# Mutating a minibinder against a Dyella Peptidase_S41 domain

The target was the N-terminal domain of Peptidase_S41 from Dyella.

Target sequence: MRTTTFVLLLIFPMLSTAVQATDADSSVQAAEHLIQTHYAHRDRLATIHRVLGIDRRLGAYRAAASDAELVARVNADLRVASKDVDLRLMLKDTGEAARSAEQGGEVCRGRSNKPSRTPRIAYFDIDAHLRLAVPTCSPA

Starting binder, 74 residues: MKAYVRVNVEDKNGEYMRIELYPQDFKSKEEEEKYIKKLLKELKDFEDVRIKIIGDNPRELSKEEIKRLRKEIQ

Predicted starting complex, target first:
Amino acid sequence: MRTTTFVLLLIFPMLSTAVQATDADSSVQAAEHLIQTHYAHRDRLATIHRVLGIDRRLGAYRAAASDAELVARVNADLRVASKDVDLRLMLKDTGEAARSAEQGGEVCRGRSNKPSRTPRIAYFDIDAHLRLAVPTCSPA
Amino acid sequence: MKAYVRVNVEDKNGEYMRIELYPQDFKSKEEEEKYIKKLLKELKDFEDVRIKIIGDNPRELSKEEIKRLRKEIQ
């Protein structure tokens, strides 16, 4: 077999696997990466990683029948792991994203020597349908 | 039959953590048991694990059942 297998490998997965299953797990892993990079509450990252990883490996995200169900499942896990309602996944096509921007989230509860009344929430597009809200702190 | 699994564990910092894993539609008790074994494999770092099944046939696994299932996956 020639090394052109590299191109065929890319085609093979598309032909032999459901795009939905791959997309759900890939979307959650992208969200995990963004949380790892940007989330202000660094002490919660290990628990977030573990909870999301358990449900991913158990197939919970692949079993979601829609993007709305995927969002609900991820947010349930994020709520358990982070106890932070401002860390959440959302659908791009709903008013949810607009209302989330209005909610702005609470003041970042870092050290008391960082007085800020307007916490920063960064919004990241995961794919065509999903957006992640991540509470961030300084130097913003 | 529809079921979802609630797990209570203590993390490495001594904090209580509850995980509510989203449901599966188990075709049989055998499929339910396979799922629980996979879950216990993911939780092998925890000594104190409480597993509750919620849904059509709710139950909590006994410590003896958890110990038995853990031996079966080793």

All structures and outcomes below were computed, not measured, and remain plausible but untested predictions.

## Step 1: Y22F, Q24F, E42D

In the starting binder, loop residue Tyr22 lay against target Arg73 and Ala76, Gln24 in strand 3 had no steady partner, and Glu42 in helix 1 formed a salt bridge with target Arg57. Predicted affinity fell. No reliable pose emerged, leaving the cause unclear.

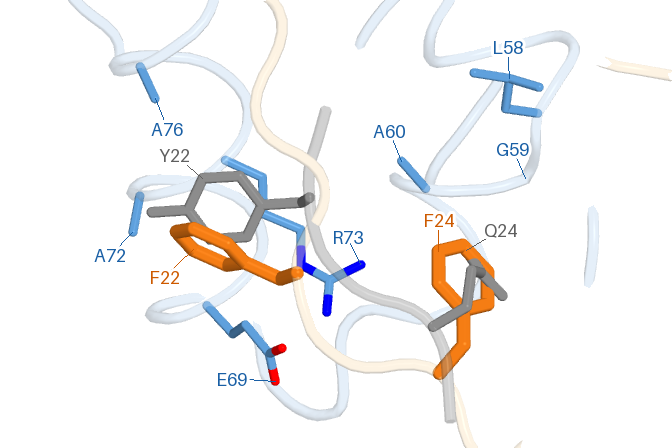
Y22F and Q24F near target Ala60, Arg73 and Ala76, with old side chains gray, new ones orange and target residues blue. The close-ups each come from a single predicted structure, whose polar contacts are dashed; the text counts only contacts that most of the models share.

## Step 2: E20Q, Q24M, L43I

Glu20 in strand 2 grazed target Asp77, Gln24 was free, and Leu43 in helix 1 brushed target Ile54. Predicted affinity rose, and this variant became the current lead.

Gln20 skimmed target Asp55 and Asp77, Met24 reached target Ala63, and Ile43 grazed target Arg50 and Ile54. Binder Glu42 gained a backbone hydrogen bond to target Arg50 and contact with Ile54. Removing a negative charge near two aspartates may have helped.

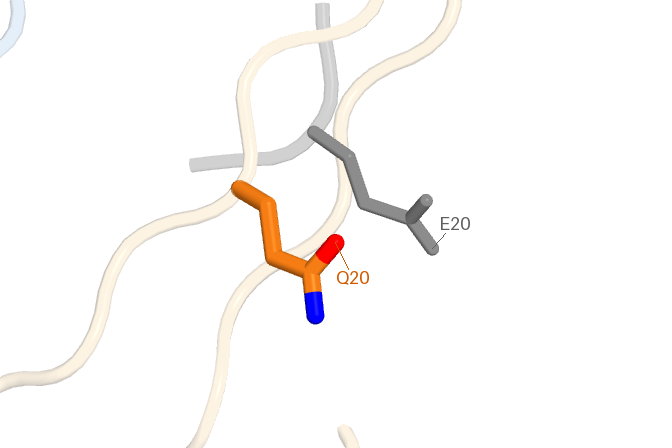
Close-up of E20Q, with no target residue near enough to draw.

## Step 3: Y16H, E42I, I43E

Tyr16 in strand 2 brushed target Lys83, Glu42 engaged target Arg50, Ile54 and Arg57, and Ile43 grazed the first two. The mutations lowered predicted affinity.

His16 had no steady contact, Ile42 met target Arg57 and Leu58, and Glu43 met target Ile54. Losing two salt bridges, from binder Glu42 and Asp45 to target Arg57 and Arg50 respectively, probably outweighed the new packing.

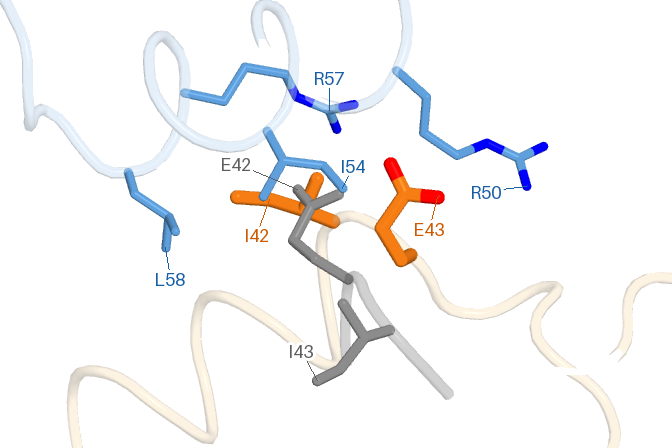
E42I and I43E beside target Arg50, Ile54, Arg57 and Leu58.

## Step 4: M24Q

Met24, which rested on target Ala63, reverted to glutamine. Predicted affinity rose, and the reversion was kept.

Gln24 had no steady partner, but binder Met17 gained target Arg50, Gln20 gained target Val80, and the Tyr22 backbone hydrogen-bonded to target Asp55. Releasing Ala63 may have let strand 2 settle better. The earlier gain thus probably came from E20Q, L43I or both.

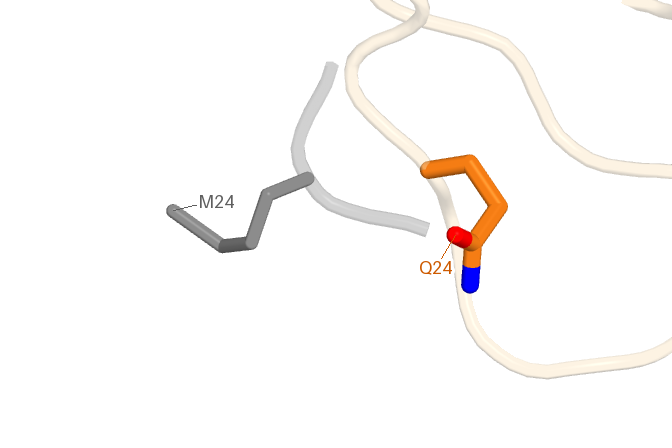
M24Q, with the old binder laid onto the new pose and no target residue within drawing range.

## Step 5: A3Y, R18H, Y22W

Ala3 in strand 1 had no steady contact, Arg18 in strand 2 grazed target Thr47, and Tyr22 held target Asp55, Arg73 and Ala76. A fall in predicted affinity followed.

Tyr3 stayed free, His18 reached target Val80, and Trp22 kept the packing but lost the hydrogen bond. The binder shifted, pulling Ile19 off target Val51 and Leu21 off target Ile54 and Asp55, perhaps to accommodate the larger ring.

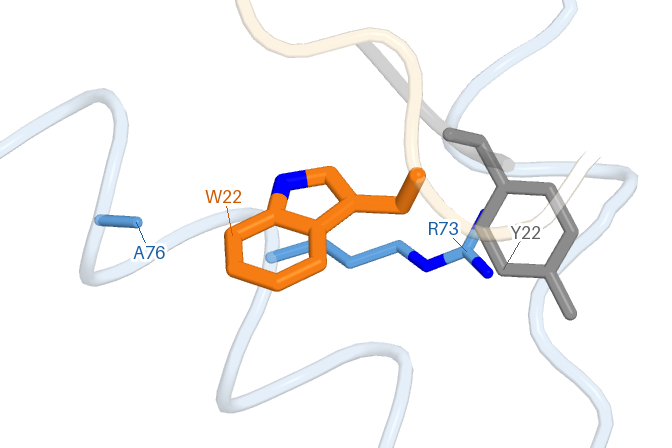
Y22W by target Arg73 and Ala76, with the old binder laid onto the new pose.

## Step 6: Y22P, D25N

Tyr22 bonded through its backbone to target Asp55, while Asp25 in strand 3 lacked a steady partner. Predicted affinity fell sharply, and the binder could not be placed confidently. Proline has neither a backbone NH nor an aromatic ring, which could explain the loss.

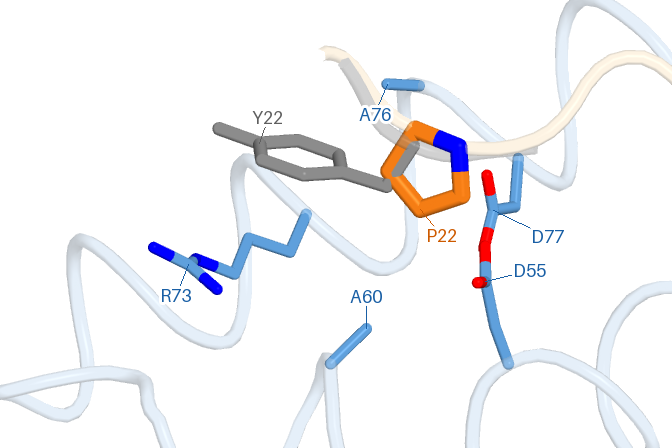
Y22P laid onto the earlier pose, near target Asp55, Arg73 and Ala76.

## Step 7: K38Y, L39I

In helix 1, Lys38 leaned on target Leu58, and Leu39 lightly touched target Ile54 and Leu58. The pair brought a large fall in predicted affinity. No dependable pose was available to explain it, though a bulky ring or a β-branched residue might have disturbed the helix's fit.

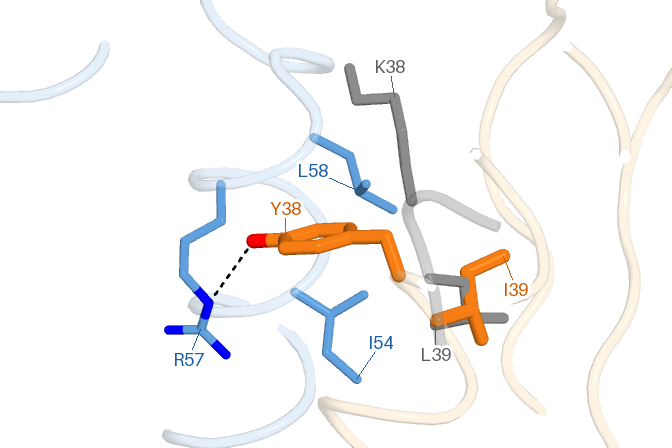
K38Y and L39I beside target Ile54, Arg57 and Leu58.

## Step 8: Y22H, E42D

Tyr22 contacted target Asp55, Arg73 and Ala76; Glu42 lay against target Ile54 and paired with Arg57. Predicted affinity dropped steeply.

Asp42 preserved its predecessor's contacts, salt bridge included. His22 hydrogen-bonded to target Arg73 but gave up Asp55 and Ala76, making the smaller ring the likelier, though unisolated, cause.

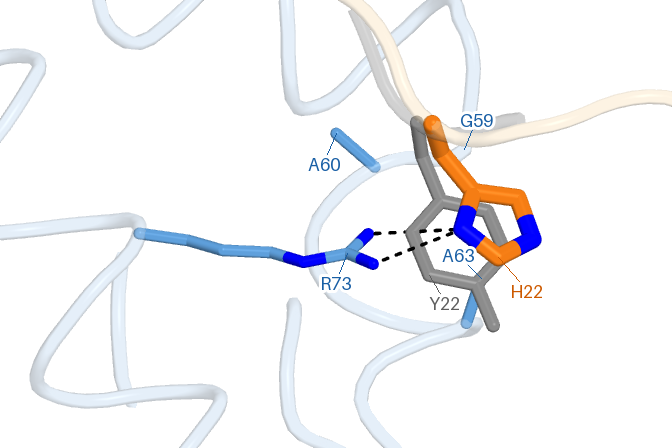
Y22H near target Ala60 and Arg73, with the old binder laid onto the new pose.

## Step 9: L21N

Leu21 in strand 2 sat against target Ile54 and Asp55. With asparagine there, predicted affinity fell.

Asn21 only brushed target Asp55 and Leu58. The pose moved, and despite some new contacts, binder Met17 left target Thr47 and Arg50, and Ile19 left target Val51. A polar amide probably replaced leucine poorly against the hydrophobic Ile54.

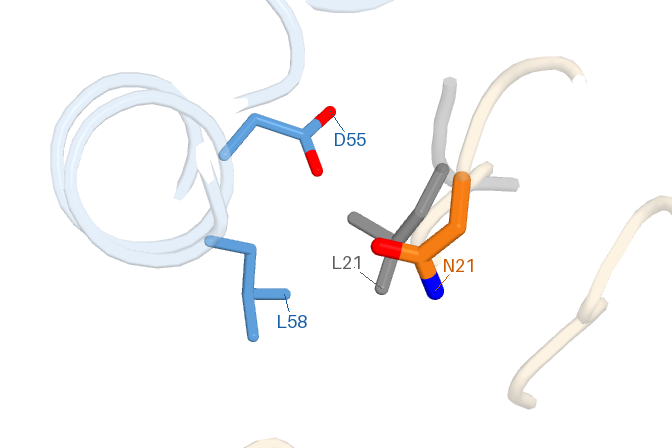
L21N near target Asp55 and Leu58, with the old binder laid onto the new pose.

## Step 10: I19M, Y22Q, K38M

Ile19 in strand 2 covered target Val51, Tyr22 held target Asp55, Arg73 and Ala76, and Lys38 touched target Leu58. Predicted affinity fell a long way.

Met19 added target Ile54 and Met38 retained target Leu58. Gln22 met target Ala60 and Arg73 but lost the backbone hydrogen bond, and binder Met17, Gln20 and Leu21 each shed a contact. More flexible side chains at 19 and 22 may have anchored the strand less well.

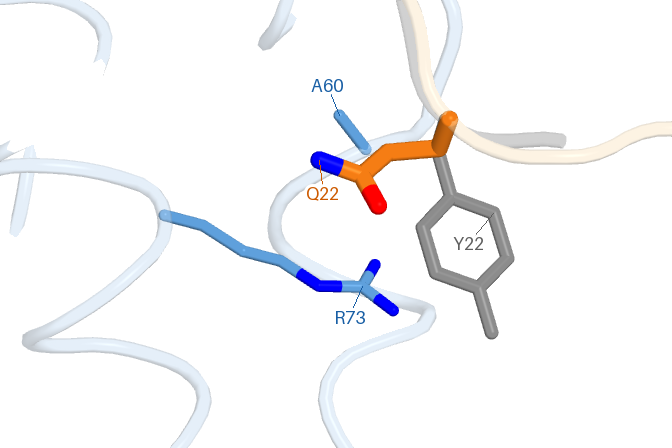
Y22Q by target Ala60 and Arg73, with the old binder laid onto the new pose.

## Step 11: M17L, L21I

Met17 in strand 2 spanned target Ala46, Thr47 and Arg50, and Leu21 met target Ile54 and Asp55. The fall in predicted affinity was large.

The binder shifted, and neither new residue held a steady contact. Both were still hydrophobic, suggesting that reach and branching mattered.

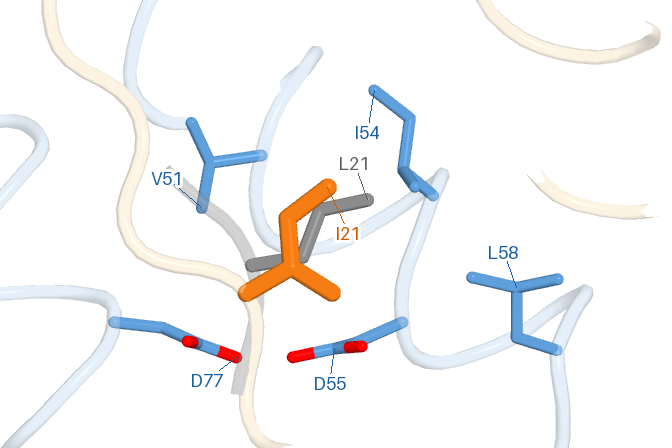
L21I among target Val51, Ile54, Asp55 and Leu58.

## Step 12: R18N, F46L

Arg18 grazed target Thr47, and loop residue Phe46 rested on target Arg50. Predicted affinity rose sharply, and both mutations joined the current lead.

Asn18 and Leu46 kept the same partners, while binder Tyr22 added target Asp77. These contacts hardly explained so large a gain. Less positive charge near an arginine-rich surface, or an easier fit for leucine, may have contributed.

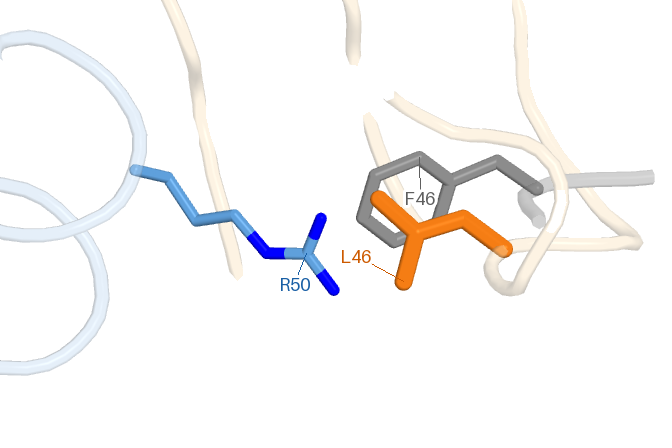
F46L beside target Arg50.

## Step 13: E42K, L46M

Glu42 touched target Ile54 and paired with Arg57, while Leu46 lay on target Arg50. Predicted affinity fell heavily.

Met46 kept its partner, and Lys42 met target Arg57 and Leu58 without a salt bridge. The pose shifted, costing binder Gln20, Leu21 and Tyr22 contacts. Repulsion between lysine and arginine was a plausible cause.

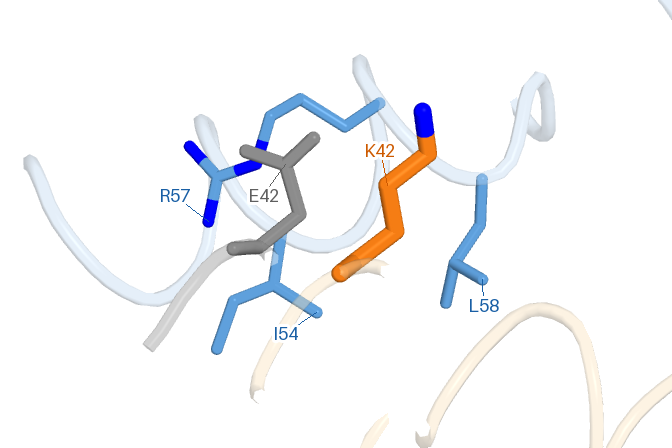
E42K beside target Ile54, Arg57 and Leu58.

## Step 14: L39F, E42V, D45W

Leu39 skimmed target Ile54 and Leu58, while Glu42 and loop residue Asp45 formed salt bridges to target Arg57 and Arg50. This combination sent predicted affinity far lower, with no trustworthy pose. Removing both carboxylates probably left those arginines without charge partners.

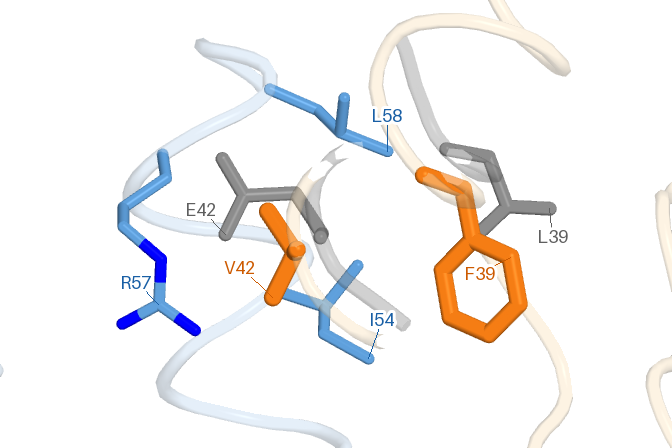
E42V and L39F laid onto the earlier pose, near target Ile54, Arg57 and Leu58.

## Step 15: N18D, E42G, I43A

Asn18 brushed target Thr47, Glu42 engaged target Ile54 and Arg57, and Ile43 grazed target Arg50 and Ile54. Predicted affinity fell steeply, and the binder's placement was uncertain. Glycine cannot form the salt bridge and tends to loosen helices, so it may have contributed.

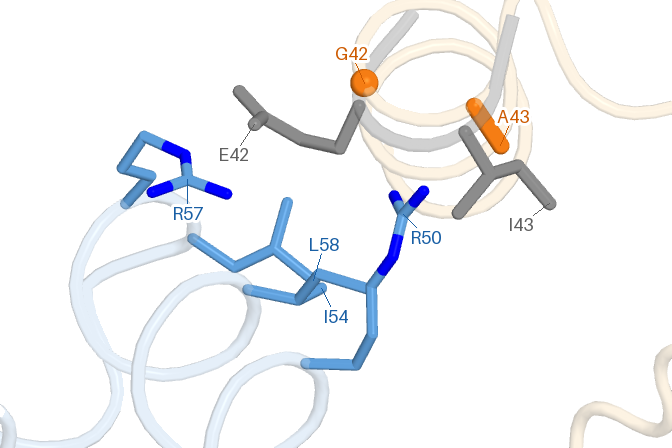
E42G and I43A laid onto the earlier pose, near target Arg50, Ile54 and Arg57.

## Step 16: I19V

In the current lead, Ile19 nestled against target Arg50, Val51 and Ile54. Shortening it by one carbon lowered predicted affinity greatly.

Val19 merely grazed target Asp55, and binder Met17, Gln20 and Leu21 lost contacts as the pose moved. Isoleucine's extra reach apparently helped position the whole strand.

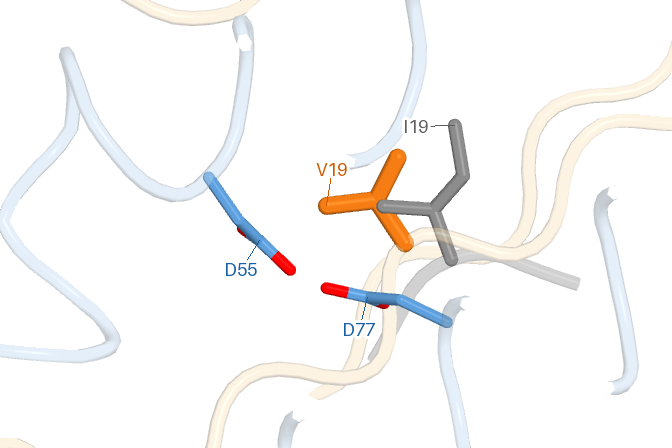
I19V near target Asp55 and Asp77, with the old binder laid onto the new pose.

## Step 17: N18P, Q20E, K38L

Asn18 grazed target Thr47, Gln20 rested on target Val80, and Lys38 on target Leu58. Predicted affinity fell sharply.

Leu38 kept its partner, but Pro18 only skimmed target Val80, and Glu20 target Asp77 and Val80. Binder Met17 and Ile19 lost target Arg50. Proline may have distorted the strand, and glutamate may have been repelled by Asp77.

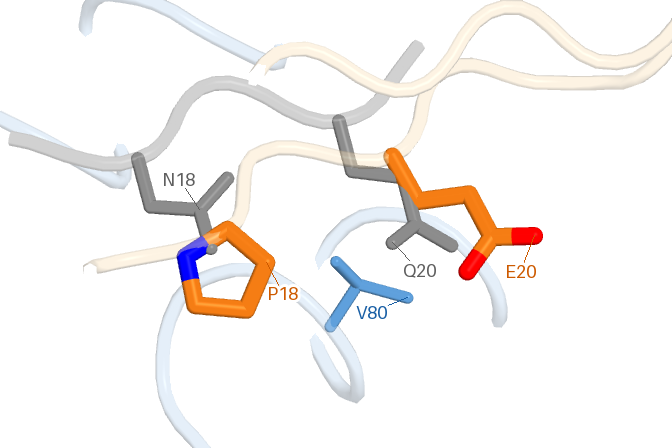
Q20E and N18P beside target Val80.

## The final design: R18N, E20Q, L43I, F46L

The best design came from step 12, with a confidently modelled interface and predicted affinity far above the starting binder's.

Final sequence: MKAYVRVNVEDKNGEYMNIQLYPQDFKSKEEEEKYIKKLLKEIKDLEDVRIKIIGDNPRELSKEEIKRLRKEIQ

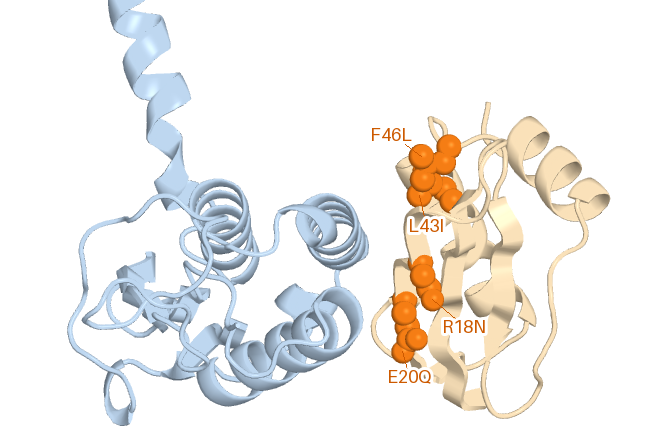
The final complex, with the target pale blue, the binder pale orange and side chains that differ from the start as orange spheres.

## What the predictions favored

The predictions favored closely fitted hydrophobic side chains along binder strand 2: Met17 on target Ala46, Thr47 and Arg50, Ile19 on target Arg50, Val51 and Ile54, and Leu21 on target Ile54 and Asp55. Between them, neutral Asn18 and Gln20 appeared preferable to charged residues, though neither was tested alone. Tyr22 joined target Asp55, Arg73, Ala76 and Asp77; every variant replacing it fared worse, always with other mutations present.

In helix 1 and the adjoining loop, the favored arrangement placed binder Tyr35 and Lys38 against target Leu58, acidic Glu42 and Asp45 opposite target Arg57 and Arg50, and Leu46 on Arg50 as well.

Single mutations argued against shortening Ile19 or making Leu21 polar. Combined mutations argued, less directly, against removing the charge at 42, reshaping Met17 and Leu21 or Lys38 and Leu39, and putting proline at 18 or 22.